# Binding an RloB domain-containing protein

The target is an RloB domain-containing protein from Enterobacteriaceae, possibly just one domain of it.

Target sequence: MAARKKPSVRKTLLIVGEGHSEKAFLNHLKSHYCVREINVDVVNARGKGPEHILNYALSCQEYSPRNFVGVLLDTDLKWPGDLVKRTSELGFQLMGTIPCIDGFLLDLLKETKPNGSQKCKDKLQKILPGPSTDKDTYAVILSKAILDKAREENEILDDLINLMQGKLKIKK

The starting design is a 65-residue minibinder: DPYSFKKVLKKLRKKYKSLSDKEFDEILDKVEKKLGIDLDEIEDADEFYDAIFLILKSIEKILKK

Predicted structure:
Amino acid sequence: MAARKKPSVRKTLLIVGEGHSEKAFLNHLKSHYCVREINVDVVNARGKGPEHILNYALSCQEYSPRNFVGVLLDTDLKWPGDLVKRTSELGFQLMGTIPCIDGFLLDLLKETKPNGSQKCKDKLQKILPGPSTDKDTYAVILSKAILDKAREENEILDDLINLMQGKLKIKK
Amino acid sequence: DPYSFKKVLKKLRKKYKSLSDKEFDEILDKVEKKLGIDLDEIEDADEFYDAIFLILKSIEKILKK
């Protein structure tokens, strides 16, 4: 009883996503892959591109440190080199979706990706059985069985799941 | 306790000692109003980190004037 009152027995992970859709998907992953050894917090940086998201994550870590930090970023905009270097030196795991979260989700669903982030977003909206900002949308189309298979072919999905389970990859 | 907002505020006050306590408290009041939350009662991770970020942005604005 006393040992279970102290959070120091669990490792802590912060995953920062750009918006509500990223948070919903990450919470769907968390519901399937989290383990007792890792406390996973998923947060929404509230958009505005890679500079904002990386600064948001850096601020979070400075004032409320976690054992591990992951950042999920679209690659359709350039990542500022100074912020990438700073986050890498702090051991953050940066995970880039191509061209964006919507293209990444189309890949998991084995759908063709149209050219450009907006076309990916438009196509995904037609496929999803509900709002992309609702975690339960993903429970319908990306079951654990589907995700277990999809991670074999998708490095970002595999990285996310390993991170939630404390199976770290080598730092760069 | 890394999850305590009081601990975070203590770090912020120490780092930004050039701000008066009055200036800092005014920032906290603005953040509470903007987010519609009680900073003493934060239980949601989004609210917790949003509050930190908004405080930092407010401090930067004051120090740049």
């Amino acid at each position: 009883m006393a040992a279970r009152k102290k959070p120091s027995v669990r490792k802590t992970l912060l995953i920062v996503g750009e918006g509500h859709s990223e948070k919903a998907f990450l919470n769907h992953l968390k519901s399937h892959y989290c383990v007792r050894e890792i406390n996973v917090d998923v947060v929404n940086a509230r958009g505005k591109g890679p500079e904002h998201i990386l600064n948001y994550a850096l601020s979070c870590q400075e004032y409320s440190p976690r054992n591990f930090v992951g950042v999920l970023l679209d690659t359709d905009l350039k990542w500022p080199g100074d912020l990438v270097k700073r986050t890498s030196e702090l051991g953050f795991q940066l995970m880039g979706t191509i061209p964006c979260i919507d293209g990444f989700l189309l890949d998991l669903l084995k759908e063709t990706k149209p050219n450009g982030s907006q076309k990916c977003k438009d196509k995904l909206q037609k496929i999803l059985p509900g709002p992309s900002t609702d975690k339960d949308t993903y429970a319908v189309i990306l079951s654990k069985a589907i995700l277990d298979k999809a991670r074999e072919e998708n490095e970002i999905l595999d990285d996310l799941i390993n991170l939630m389970q404390g199976k770290l990859k080598i730092k760069k | 306790d890394p999850y305590s907002f009081k601990k975070v505020l203590k770090k912020l006050r120490k780092k930004y000692k050039s701000l008066s306590d009055k200036e800092f408290d005014e920032i906290l009041d603005k953040v509470e109003k903007k987010l519609g939350i009680d900073l003493d009662e934060i239980e949601d991770a989004d609210e917790f980190y949003d509050a930190i970020f908004l405080i930092l942005k407010s401090i930067e604005k004051i120090l740049k004037k």

The target's site includes a helical stretch from His52 to Tyr63, a loop from Ser64 to Arg66, and a strand from Asp41 to Asn44, along with Leu14, Lys23 and Arg46. All structures and effects described here are model predictions, plausible but untested by experiment. Each step makes one change to the incumbent, the best design so far.

## Around the target's Tyr56 and Tyr63

Problem: How does arginine in place of the binder's Tyr49 affect the favourability of binding?

Solution: It is predicted to go down. Tyr49, on helix 3, rests against the target's Leu14, Val43, Tyr56 and Cys60 and hydrogen-bonds to its Arg66. The variant has no reliable docked arrangement. A flexible, positive chain probably suits this largely nonpolar pocket poorly.

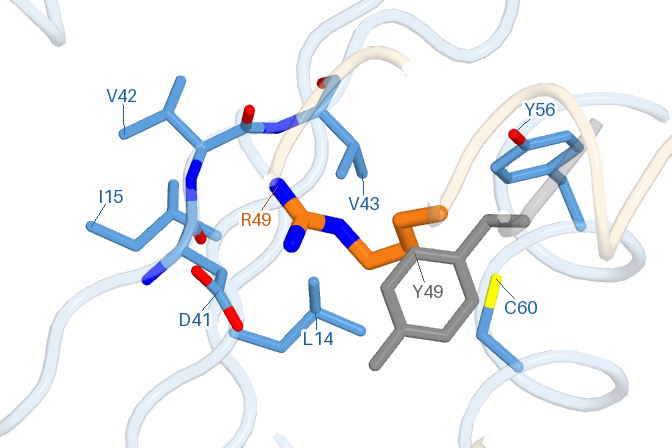
Arginine in place of Tyr49, overlaid on the earlier pose near target Leu14, Val43, Tyr56 and Cys60, with the old side chain gray, the new orange and target residues blue. Throughout, dashed lines are the polar contacts of just the one model drawn; the description keeps to bonds found in a majority of the models.

Problem: Should I expect threonine in place of the binder's Val8 to boost binding?

Solution: No, a decline is predicted. Val8, on helix 1, touches the target's Tyr63, and with threonine the binder's placement becomes uncertain. The side chains are similar in shape, so swapping a methyl for a hydroxyl beside the ring is the likely cost.

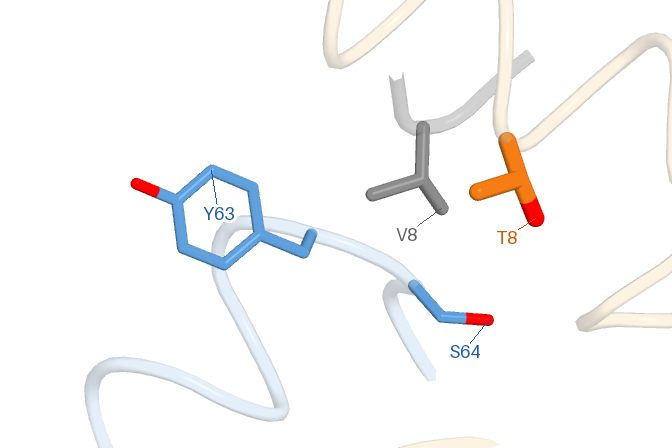
Threonine in place of Val8, with target Tyr63 and Ser64.

Problem: Is phenylalanine in place of the binder's Leu56 a help, a hindrance or neither?

Solution: A hindrance, the model suggests. Leu56, on helix 3, lies against the target's Ser59 and Tyr63. The variant cannot be placed with confidence; perhaps a rigid ring is too bulky there.

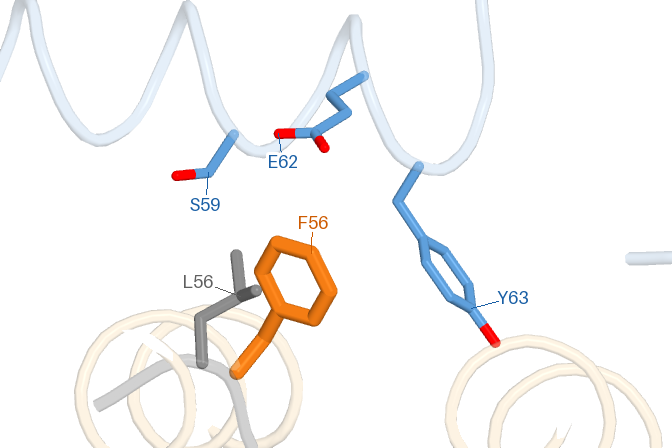
Phenylalanine in place of Leu56, with target Ser59, Glu62 and Tyr63.

## The binder's loops

Problem: Which binds more tightly, the incumbent or a variant with glutamate in place of its Pro2?

Solution: The incumbent is expected to. Pro2 hydrogen-bonds through its backbone to the target's Ser64, whereas the variant yields no dependable complex. Glutamate could offer the same backbone bond, so proline's stiffening of the loop may be what matters.

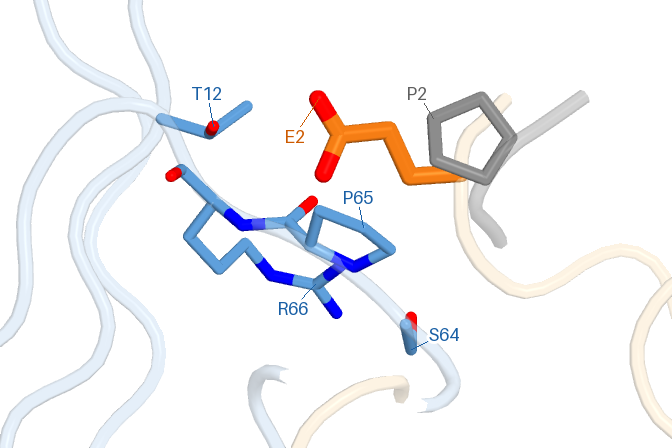
Glutamate in place of Pro2, overlaid on the earlier pose near target Ser64, Pro65 and Arg66.

Problem: Would valine in place of the binder's Ile37 make it bind any differently?

Solution: Yes, more strongly, by prediction. Neither side chain at this loop position keeps a lasting contact with the target, so the contacts do not explain the gain. Val37 joins the incumbent.

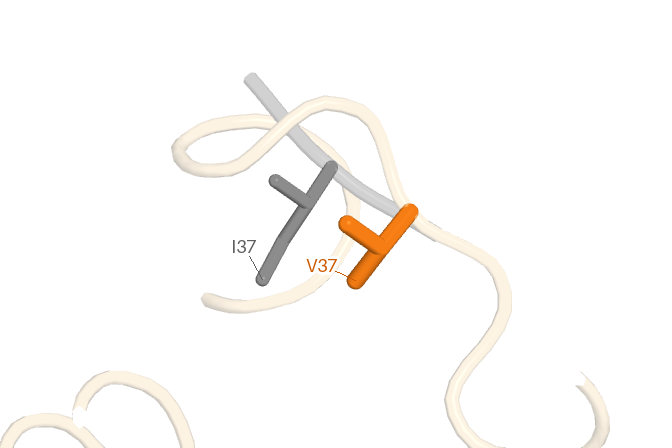
Valine in place of Ile37, with no target residue close enough to draw.

## Helix 3 along the target's surface

Problem: Does the binder hold on more tightly with leucine in place of its Asp46?

Solution: Seemingly not; its predicted grip loosens greatly. Asp46, on helix 3, forms a salt bridge with the target's Lys23. Leucine can neither pair with that charge nor hydrogen-bond through its side chain, which may be why no convincing complex emerges.

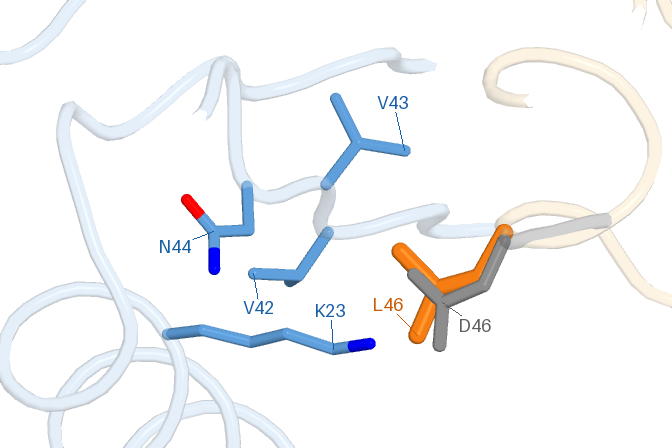
Leucine in place of Asp46, overlaid on the earlier pose near target Lys23, Val43 and Asn44.

Problem: What does glutamate in place of the binder's Leu56 do to the favourability of binding?

Solution: It goes up sharply in the model. In the incumbent, leucine simply leans on the target's Tyr63. Glutamate keeps that contact and hydrogen-bonds to the target's Ser59 and Tyr63. The binder's Lys15 also gains packing and a hydrogen bond with Tyr63, and its Tyr49 a hydrogen bond to the target's Asp41. Engaging hydroxyls, which leucine and phenylalanine cannot hydrogen-bond to this way, apparently outweighs the nearby like charge of the target's Glu62. Glu56 is carried forward.

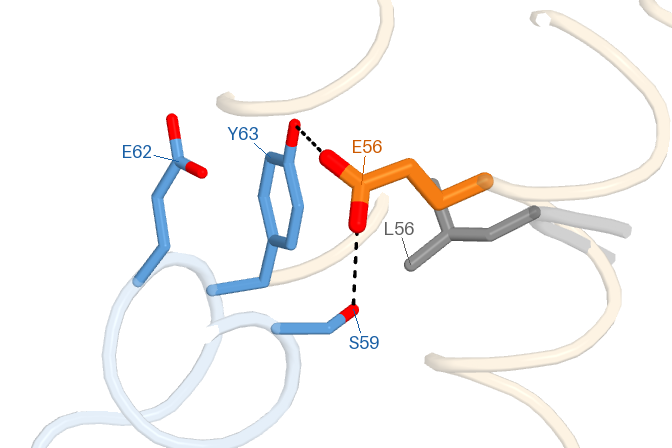
Glutamate in place of Leu56, with target Ser59, Glu62 and Tyr63.

Problem: Should I expect a boost from isoleucine in place of the binder's Phe53?

Solution: No, expect a decline. Phe53, on helix 3, covers the target's His52 and Tyr56; isoleucine meets Tyr56 and Ser59 but misses His52. The binder's Tyr49 also parts from the target's Asp41, and its Asp50 loses a backbone hydrogen bond to the target's Tyr56. A flat ring probably spans this aromatic patch better.

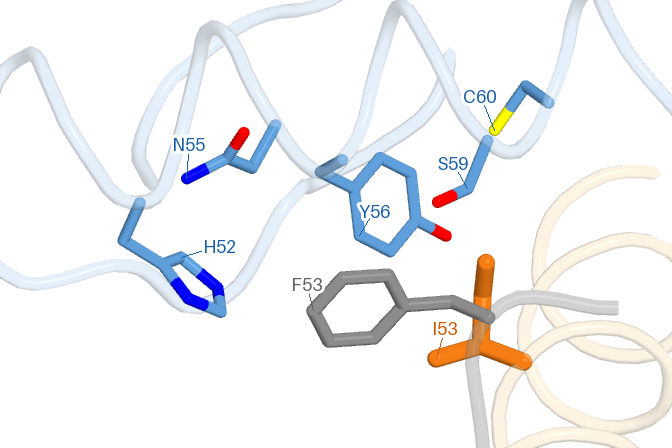
Isoleucine in place of Phe53, with target His52, Tyr56 and Ser59.

## Helix 1 beside the target's Glu62

Problem: What is your verdict on methionine in place of the binder's Lys15: help, hindrance or neither?

Solution: A predicted hindrance. Lys15 lies against the target's Glu62 and Tyr63, forming a salt bridge with the first and a hydrogen bond with the second. Methionine retains only the packing against Tyr63. The binder's Glu56 no longer sits close to Glu62, but that relief seems not to repay the loss of lysine's charged tip.

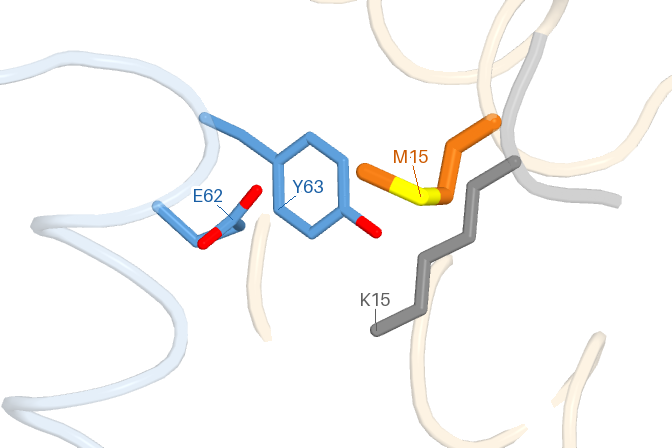
Methionine in place of Lys15, with target Glu62 and Tyr63.

## Between the target's strand and its Tyr56

Problem: Compare the incumbent with a variant carrying glutamine in place of its Asp46: which binds more tightly?

Solution: The glutamine variant, as modelled. The salt bridge to the target's Lys23 becomes a hydrogen bond, while the longer side chain settles against the target's Val43 and Asn44 and hydrogen-bonds to the Asn44 backbone. Reach and a polar tip appear to count for more than charge. Gln46 is kept.

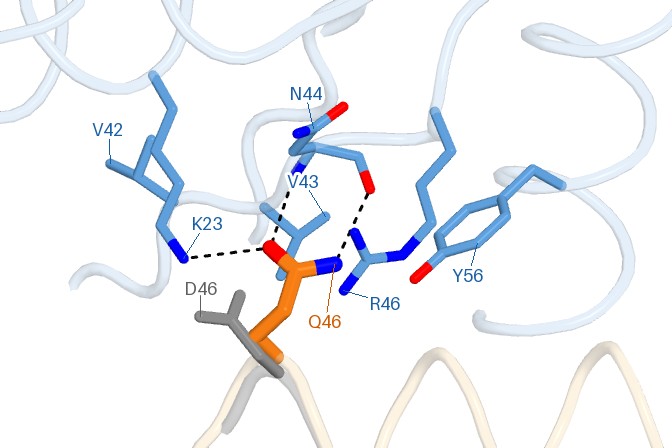
Glutamine in place of Asp46, with target Lys23, Val43 and Asn44.

Problem: Would tryptophan in place of the binder's Gln46 alter binding?

Solution: Yes, it is predicted to be much weaker. Tryptophan keeps the contacts with the target's Val43 and Asn44 and spreads over its His20, Lys23 and Arg46, but drops the hydrogen bond to Lys23. The binder's Tyr49 trades packing on the target's Asp41 for contact with Ser64, its Pro2 loses a backbone bond to the target's Arg66, and its Lys15 stops packing against the target's Tyr63. The bulky ring may be pushing the binder out of position.

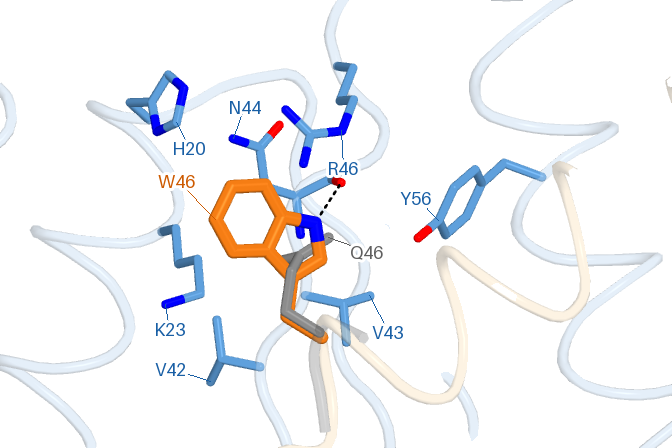
Tryptophan in place of Gln46, with target His20, Lys23, Val43, Asn44 and Arg46.

Problem: Does glutamate in place of the binder's Asp50 tighten its hold?

Solution: Seemingly not; the modelled hold becomes far looser. Both side chains form a salt bridge with the target's Arg46 and a hydrogen bond with its Tyr56. With glutamate, however, this helix 3 position loses its backbone bond to that tyrosine, and the binder's Tyr49 loses its packing against it. The extra methylene probably spoils a close fit.

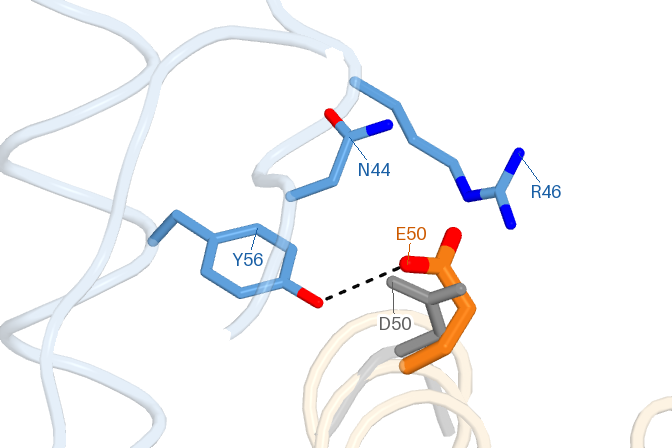
Glutamate in place of Asp50, with target Asn44, Arg46 and Tyr56.

Problem: How does serine in place of the binder's Gln46 affect the favourability of binding?

Solution: The prediction is that it falls. Serine still hydrogen-bonds to the target's Lys23, but gives up glutamine's packing on the target's Val43 and Asn44 and its bond to the Asn44 backbone. It seems too short to serve both the lysine and the strand.

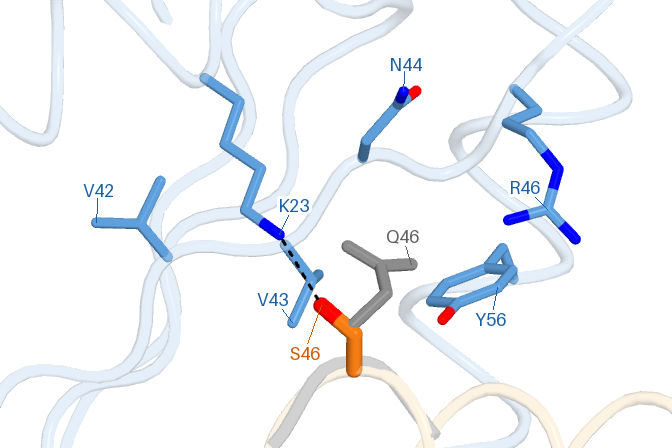
Serine in place of Gln46, with target Lys23, Val43 and Asn44.

## The target's helix and adjoining loop

Problem: Is asparagine in place of the binder's Phe53 likely to boost binding?

Solution: No, a decline is expected. Asparagine touches the target's Tyr56 but, like isoleucine, fails to cover its His52. The binder's Lys57 picks up a hydrogen bond to His52, which apparently cannot substitute for the ring.

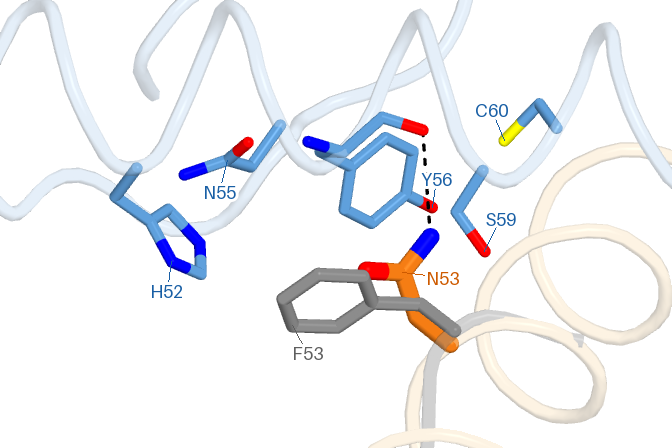
Asparagine in place of Phe53, with target His52 and Tyr56.

Problem: Does leucine in place of the binder's Lys15 help, hinder or do neither?

Solution: It hinders, according to the model. Like methionine, leucine keeps only the packing against the target's Tyr63. The binder's Lys11 takes over the salt bridge to the target's Glu62 and bonds to its backbone, and the binder's Glu56 is no longer near that like charge. That this falls short suggests value in linking Glu62 and Tyr63 from position 15 itself.

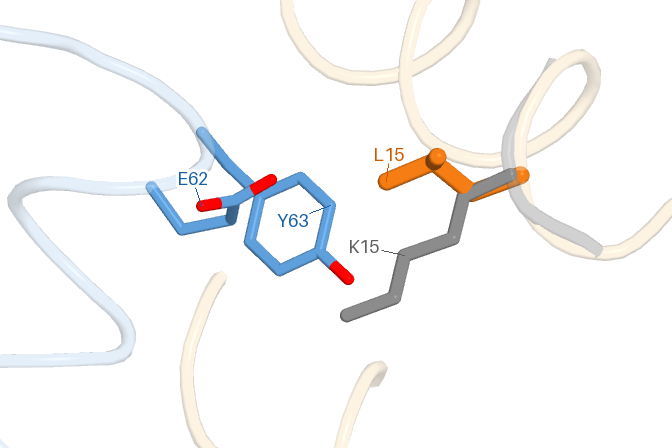
Leucine in place of Lys15, with target Glu62 and Tyr63.

Problem: Which binds more tightly, a variant with lysine in place of the binder's Phe48, or the incumbent?

Solution: The incumbent, by a wide predicted margin. Phe48, on helix 3, rests on the target's Ser64. Lysine hydrogen-bonds to that serine, and the binder's Tyr49 gains contact with it, but the new positive charge lies near the target's Arg66. The binder's Pro2 and Tyr3 also let go of the target's Arg66 and Asp41, respectively. Repulsion and lost ring packing may both contribute.

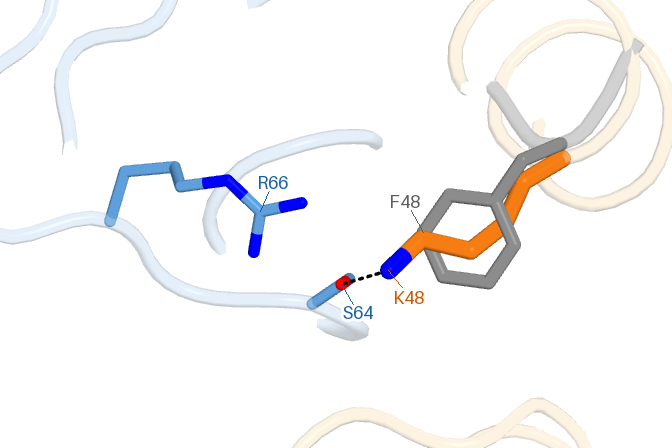
Lysine in place of Phe48, with target Ser64 and Arg66.

## What this target wants from a binder

The best design carries Val37, Gln46 and Glu56. It is predicted to bind far better than the starting design, with a confidently modelled interface.

Final sequence: DPYSFKKVLKKLRKKYKSLSDKEFDEILDKVEKKLGVDLDEIEDAQEFYDAIFLIEKSIEKILKK

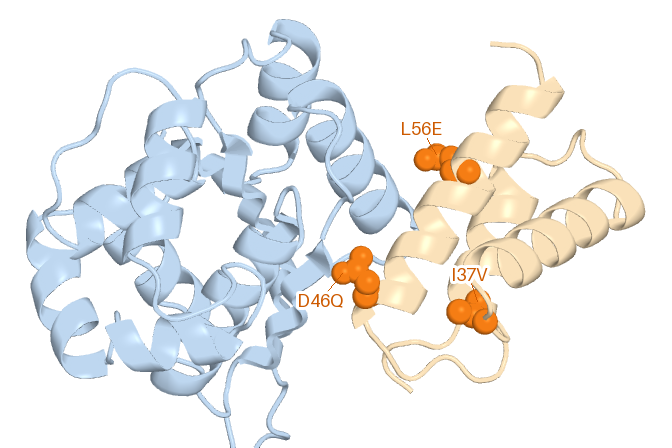
The final complex, with the target pale blue, the binder pale orange and side chains that differ from the start as orange spheres.

The predictions favor aromatic residues on the binder's helix 3: Phe48 against the target's Ser64, Tyr49 in the pocket around its Leu14 and Val43, and Phe53 over its His52 and Tyr56. Around the target's Tyr63, they favor nonpolar Val8 together with Lys15 and Glu56, whose polar tips can hydrogen-bond to it.

Length matters too. Binder position 46 does best with glutamine, which reaches both the target's Lys23 and its strand, while position 50 prefers the shorter aspartate beside the target's Arg46 and Tyr56. In the binder's loops, Pro2 and Val37 are favored for less certain reasons.

The predictions argue against positive charge at binder positions 48 and 49, nonpolar replacements at 15 and 46, bulky rings at 46 and 56, a hydroxyl at 8, and losing the ring at 53.